# Working through a minibinder against the mercuric resistance operon regulatory protein

The starting design was a 68-residue helical minibinder that lay with its second and third helices against the target, the bacterial mercuric resistance operon regulatory protein. All structures and changes in binding described here came from computation, not experiment.

Target sequence: MNSLRTAELARRGGVNLETIRYYERRGLLAKPPRTPAGYRTFDAEAVRRLRFIKQAQALGFSLKEVRELLALRLDARTSCADVRSRAETKLADIEAKIKMLRAMKNALSKIVAACSGRGPISACPILDALDGREPKKEPPSTPRRKGGERR

Starting design: QSYDVDAMERRFRALKAEGYDRAARRLKALREAVDDAIQENPPPGDMNRLLALYSAISDVIDEDEARQ

The binder's Ile38, Leu51 and Tyr54 packed against target Tyr22, while its Asp35, Asp59 and Asp62 formed salt bridges with target Arg26, Arg21 and Arg25, respectively. Each design was made from, and compared with, the running best.

## D35N+N48W+D62I

Binder Asp35 hydrogen-bonded to target Tyr22 besides pairing with Arg26, Asn48 grazed target Asn16, and Asp62 paired with target Arg25. Our model estimated that D35N+N48W+D62I greatly diminished binding. No reliable pose emerged. Removing acids that faced arginines may have been costly, though the bulky tryptophan could also have contributed.

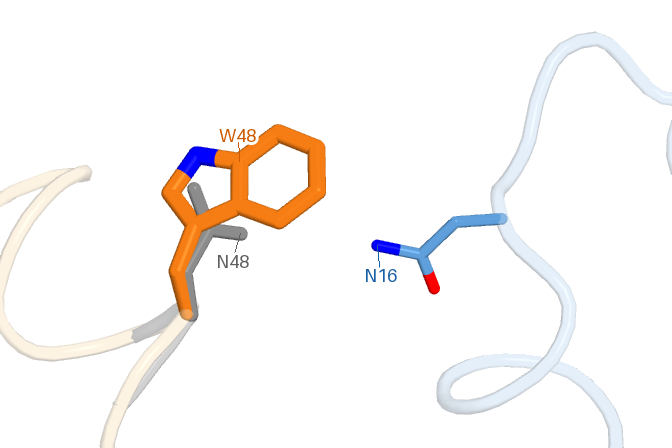
N48W near target Asn16, overlaid on the starting pose, with the old side chain gray, the new one orange and target residues blue. The close-ups each come from a single predicted structure, whose polar contacts are dashed; the discussion ignores those that don't recur across predictions.

## D35K+I38V+D59E

Binder Asp35 and Ile38 both touched target Tyr22, and Asp59 paired with target Arg21. Taken as a set, D35K+I38V+D59E appeared in the predictions to strongly disfavor binding. The model could not place the binder with confidence. Lysine at 35 would face target Arg26, making charge repulsion a plausible cause.

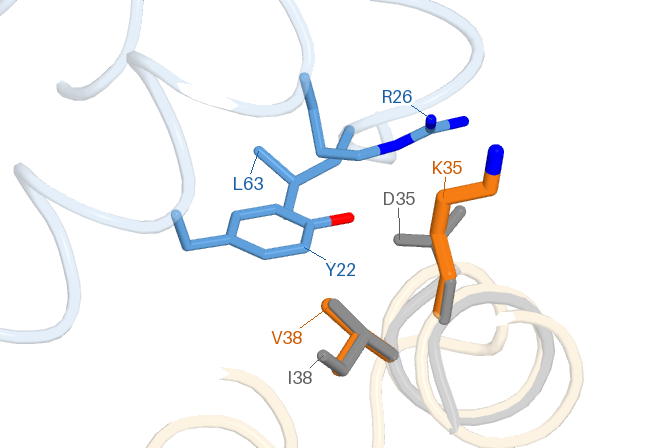
D35K and I38V overlaid on the starting pose, beside target Tyr22, Arg26 and Leu63.

## Y54R+S55Y

On helix 3, binder Tyr54 lay against target Tyr22, Arg25 and Arg26, and Ser55 hydrogen-bonded to target Glu18. Computationally, the binder carrying Y54R+S55Y bound very unfavorably compared with the running best. Its pose was uncertain. Trading an aromatic ring for a positive charge among arginines probably hurt, although the replacements were not tested separately.

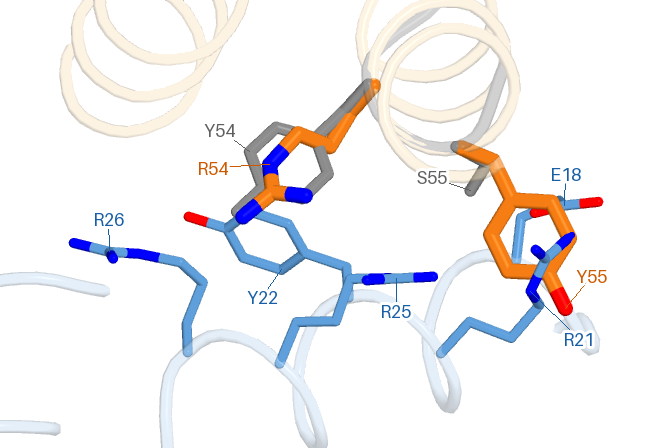
Y54R and S55Y overlaid on the starting pose, with target Glu18, Arg21, Tyr22, Arg25 and Arg26.

## I38Q+Q39N+Y54A

Binder Ile38, Gln39 and Tyr54 all contacted target Tyr22, and Gln39 also hydrogen-bonded to the target's Lys64 backbone. In the I38Q+Q39N+Y54A variant, predicted recognition of the target was far poorer than in the running best. No dependable complex was found, perhaps because smaller or more polar side chains left Tyr22 poorly covered.

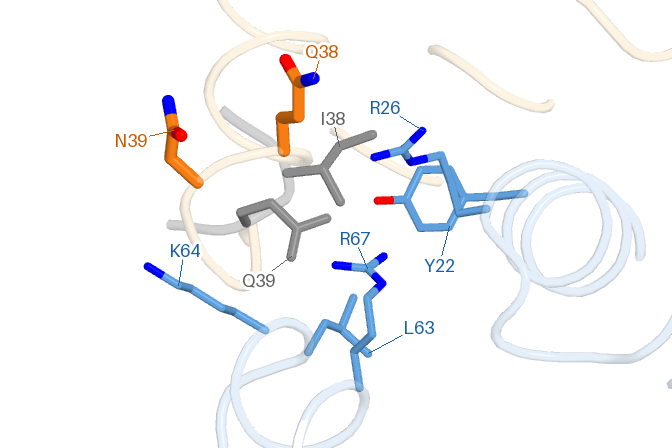
Q39N and I38Q overlaid on the starting pose, near target Tyr22, Arg26, Leu63, Lys64 and Arg67.

## D35W+D59K

Binder Asp35 and Asp59 paired with target Arg26 and Arg21. Our model estimated that D35W+D59K sharply reduced binding. It gave no trustworthy pose. Deleting one negative charge and reversing another likely suited this arginine-rich surface badly.

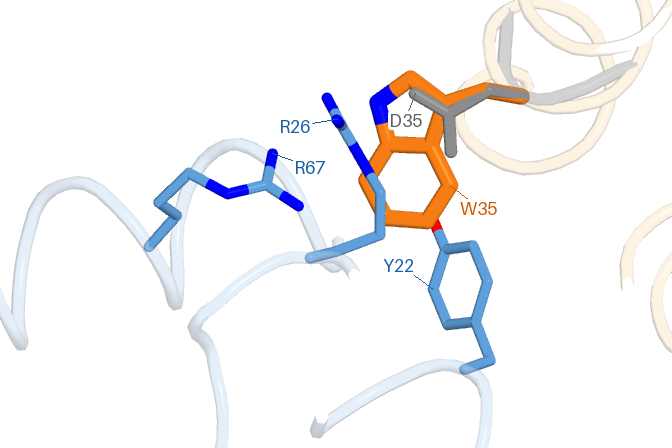
D35W overlaid on the starting pose, beside target Tyr22, Arg26 and Arg67.

## S55F

Binder Ser55 made a hydrogen bond to target Glu18. Taken on its own, S55F appeared binding-neutral in the model and was not kept. Phenylalanine gave up that bond but packed against target Arg21, Tyr22 and Arg25. Elsewhere, binder Asn41 and Tyr54 gained hydrogen bonds, while Ser58 lost contact with target Arg25. These gains and losses may have canceled out.

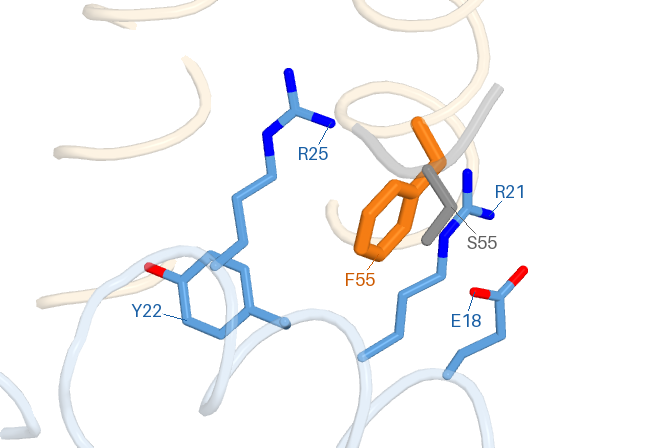
S55F among target Glu18, Arg21, Tyr22 and Arg25.

## R11E+E40Q

Neither binder Arg11, on helix 1, nor Glu40, on helix 2, touched the target consistently. Computationally, the binder carrying R11E+E40Q bound comparably to the running best, which stayed in place. The new side chains made no lasting contacts either, suggesting that charge mattered little at these positions.

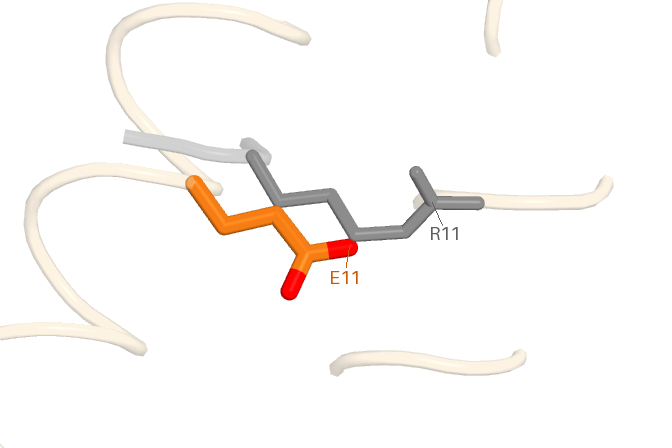
R11E, with no target residue close enough to show.

## S58L+D59P

Binder Ser58 rested against target Arg25, and Asp59 paired with target Arg21. In the S58L+D59P variant, modelled recognition was much poorer than in the running best. The binder's placement was unresolved. Proline both removes the charge and tends to disrupt helices, so it may have obscured any effect of leucine.

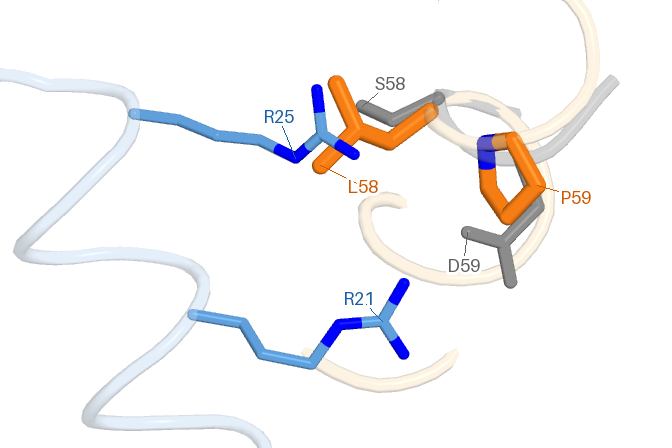
S58L and D59P overlaid on the starting pose, facing target Arg21 and Arg25.

## D35Y+I38M+Y54V

Binder Asp35, Ile38 and Tyr54 clustered around target Tyr22. Our model estimated that D35Y+I38M+Y54V greatly weakened binding. No convincing pose resulted. Losing the acid at 35 and the ring at 54 could each have contributed.

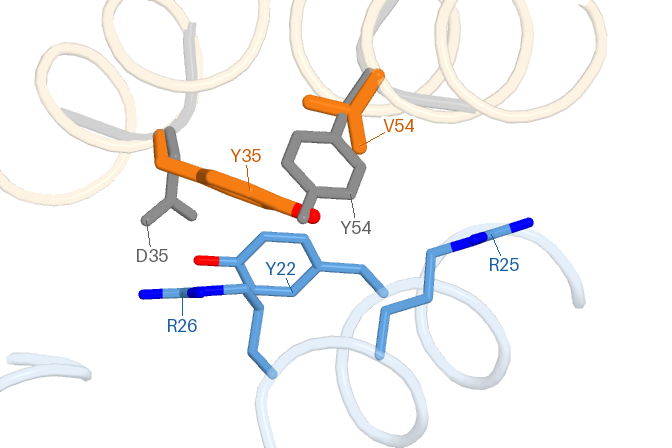
D35Y and Y54V overlaid on the starting pose, near target Tyr22, Arg25 and Arg26.

## D35S+S55N

Binder Asp35 engaged target Tyr22 and Arg26, while Ser55 reached only target Glu18. Taken together, D35S+S55N appeared to strongly favor predicted binding, and this design became the running best.

Ser35 kept the hydrogen bond to Tyr22, and binder Glu32 took over the salt bridge to Arg26, so an acid at 35 was not essential. Asn55 hydrogen-bonded to Glu18, including its backbone, and to target Arg25, while packing against Arg21. An amide can both donate and accept hydrogen bonds, which plausibly suited these oppositely charged neighbors. A close approach of binder Arg31 to target Arg25, both positive, also disappeared. Neither replacement could be credited alone.

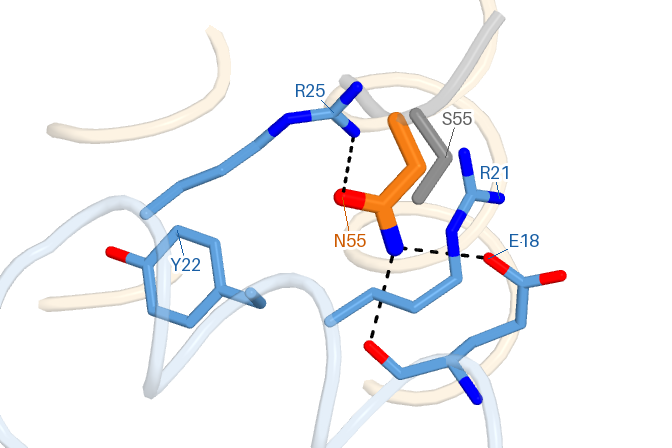
S55N among target Glu18, Arg21, Tyr22 and Arg25.

## R25G

The binder's own Arg25, on helix 2, had no stable contact with the target. Computationally, the binder carrying R25G bound about as well as the running best, and glycine was not adopted. It made no contact either. Binder Ser35 gained a hydrogen bond to target Arg26 and Asn48 lost one to target Asn16, with no evident net effect.

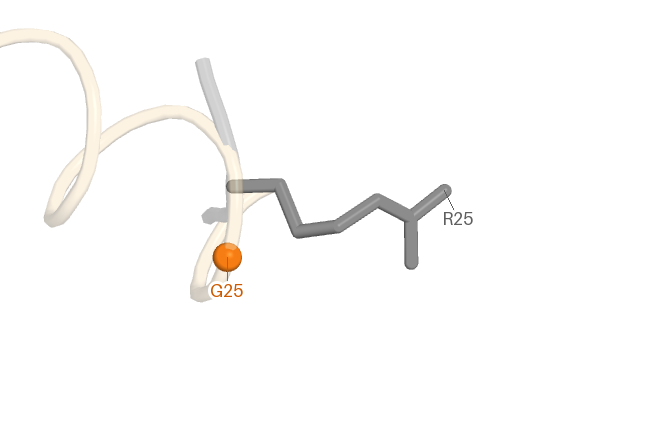
R25G on the binder, with no target residue near enough to draw.

## S35E+Q39I+L51F

Binder Ser35 hydrogen-bonded to target Tyr22, Gln39 only brushed Tyr22 and the target's Ser62–Lys64 stretch, and Leu51 packed against target Thr19 and Tyr22. In the S35E+Q39I+L51F variant, predicted recognition improved over the running best, so all three were carried forward.

Glu35 kept the Tyr22 bond and formed salt bridges with target Arg26 and Arg67, while binder Glu32 lost its pairing. Ile39 lay against Lys64, and Phe51 extended its packing to target Tyr23 and Leu63. The long acid and the larger ring may both have filled the site better.

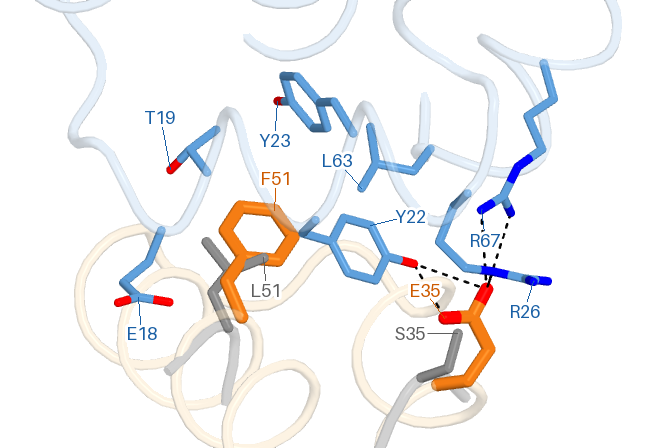
L51F and S35E with target Glu18, Thr19, Tyr22, Tyr23, Arg26, Leu63 and Arg67.

## I39Q

Binder Ile39 packed against target Lys64. Our model estimated that I39Q, a return to the original residue, boosted binding, making this the running best. Glutamine kept the packing and added hydrogen bonds to the backbone of target Leu63 and Lys64, which isoleucine's side chain cannot make. Binder Tyr54 also gained a hydrogen bond to target Arg26. The previous design had therefore probably improved despite Ile39.

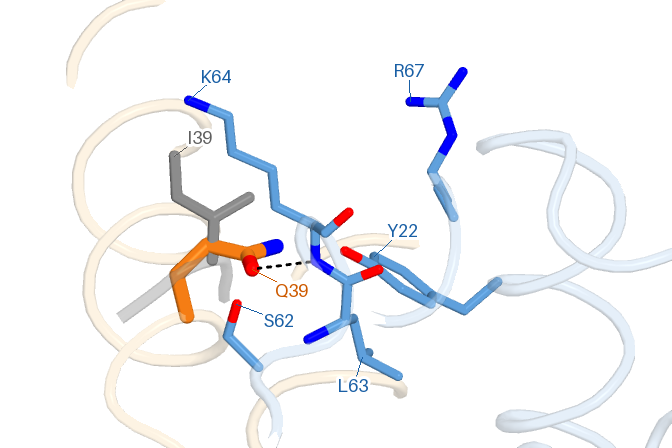
I39Q beside target Tyr22, Ser62, Leu63, Lys64 and Arg67.

## Q39E+F51L

Binder Gln39 held the target's Leu63–Lys64 backbone, and Phe51 touched target Thr19, Tyr22, Tyr23 and Leu63. Taken as a pair, Q39E+F51L appeared to disfavor binding in the model and was dropped. Glu39 retained backbone hydrogen bonds and added a salt bridge to target Arg67, but Leu51 no longer reached Tyr23 or Leu63. The lost packing may have outweighed the new charge pair, though glutamate could itself have been a poorer fit.

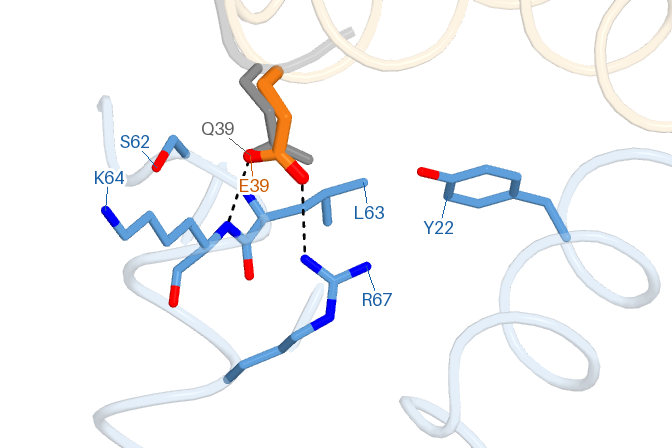
Q39E near target Tyr22, Ser62, Leu63, Lys64 and Arg67.

## N55G+S58A+D59F

Binder Asn55 linked target Glu18 and Arg25, Ser58 touched Arg25, and Asp59 now paired with both Arg21 and Arg25. Computationally, the binder carrying N55G+S58A+D59F bound far less favorably than the running best. No clear pose was obtained, probably because helix 3 lost much of its polar network.

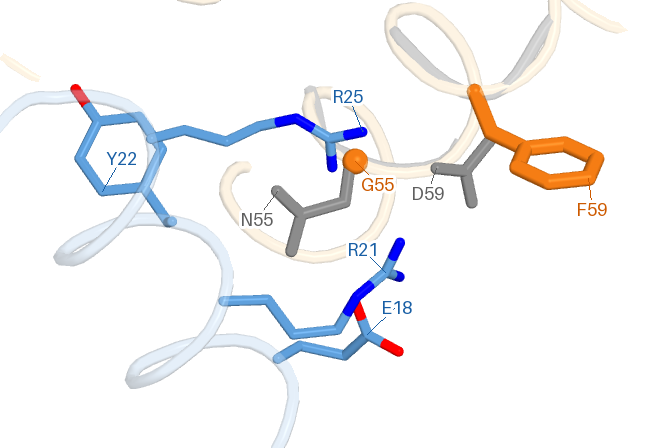
N55G and D59F overlaid on the running best's pose, with target Glu18, Arg21, Tyr22 and Arg25.

## F51L+N55L+D59L

Binder Phe51 reached target Tyr23 and Leu63, while Asn55 and Asp59 engaged the charged patch around target Arg21 and Arg25. In the F51L+N55L+D59L variant, computed recognition fell far below that of the running best. The model found no credible arrangement. Leucine side chains offer neither hydrogen bonds nor charge, which likely compounded the reduced packing at 51.

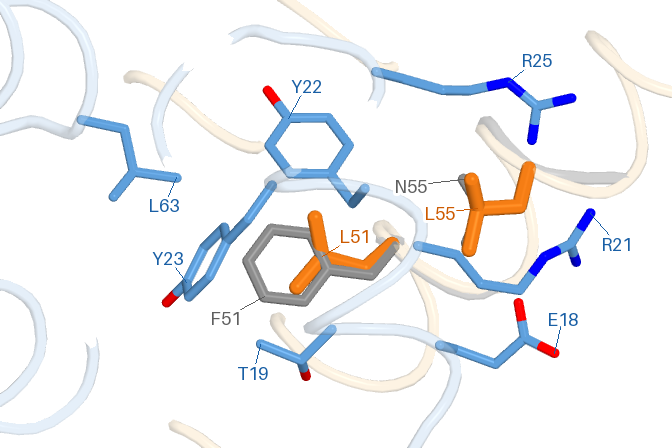
F51L and N55L overlaid on the running best's pose, among target Glu18, Thr19, Arg21, Tyr22, Tyr23, Arg25 and Leu63.

## E35K+Q39L

Binder Glu35 bonded to target Tyr22 and Arg26, and Gln39 to the target's Leu63–Lys64 backbone. Our model estimated that E35K+Q39L severely diminished binding. The pose was unreliable. Since nonpolar isoleucine had been tolerated at 39, lysine facing Arg26 was the likelier cause.

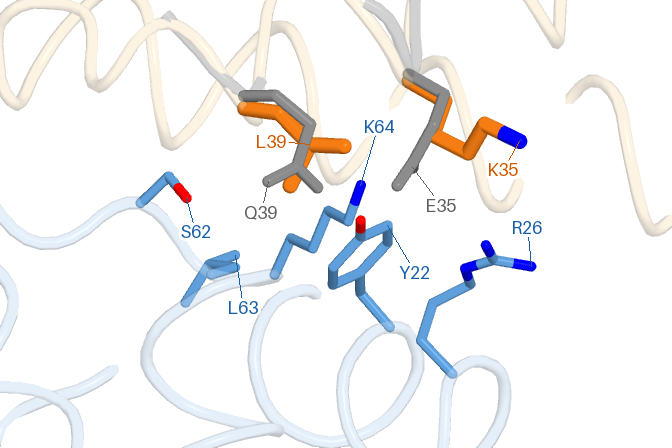
Q39L and E35K overlaid on the running best's pose, near target Tyr22, Arg26, Ser62, Leu63 and Lys64.

## What this target wants from a binder

The best design overall came from the I39Q step and differed from the start by D35E+L51F+S55N. It was predicted to bind far better than the starting design, with a confidently modelled interface.

Final design: QSYDVDAMERRFRALKAEGYDRAARRLKALREAVEDAIQENPPPGDMNRLFALYNAISDVIDEDEARQ

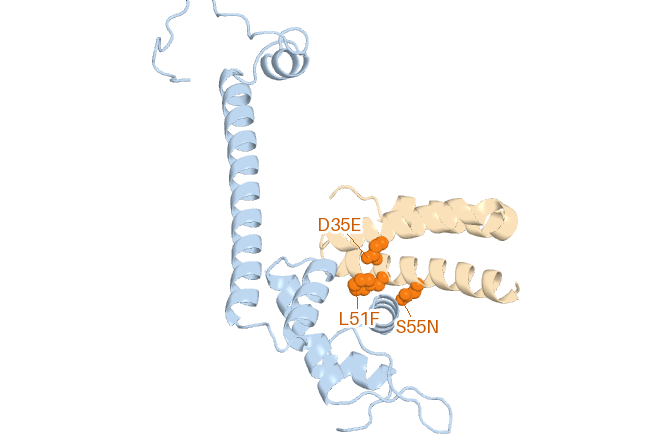
The final complex, with the target pale blue, the binder pale orange and side chains that differ from the start as orange spheres.

The predictions favored nonpolar packing around target Tyr22, supplied by binder Ile38, Phe51 and Tyr54, with the ring at 51 extending to target Tyr23 and Leu63. Around this core they favored polar partners: glutamate at 35 for target Tyr22 and Arg26, glutamine at 39 for the Leu63–Lys64 backbone, asparagine at 55 for Glu18 and Arg25, and aspartates at 59 and 62 for the Arg21–Arg25 patch.

They disfavored designs that put positive charges opposite the target's arginines, placed bulky aromatics at 35, or replaced Tyr54 or Asp59. Those replacements always came in combinations, so their individual costs remained uncertain. Changes away from the interface made little predicted difference.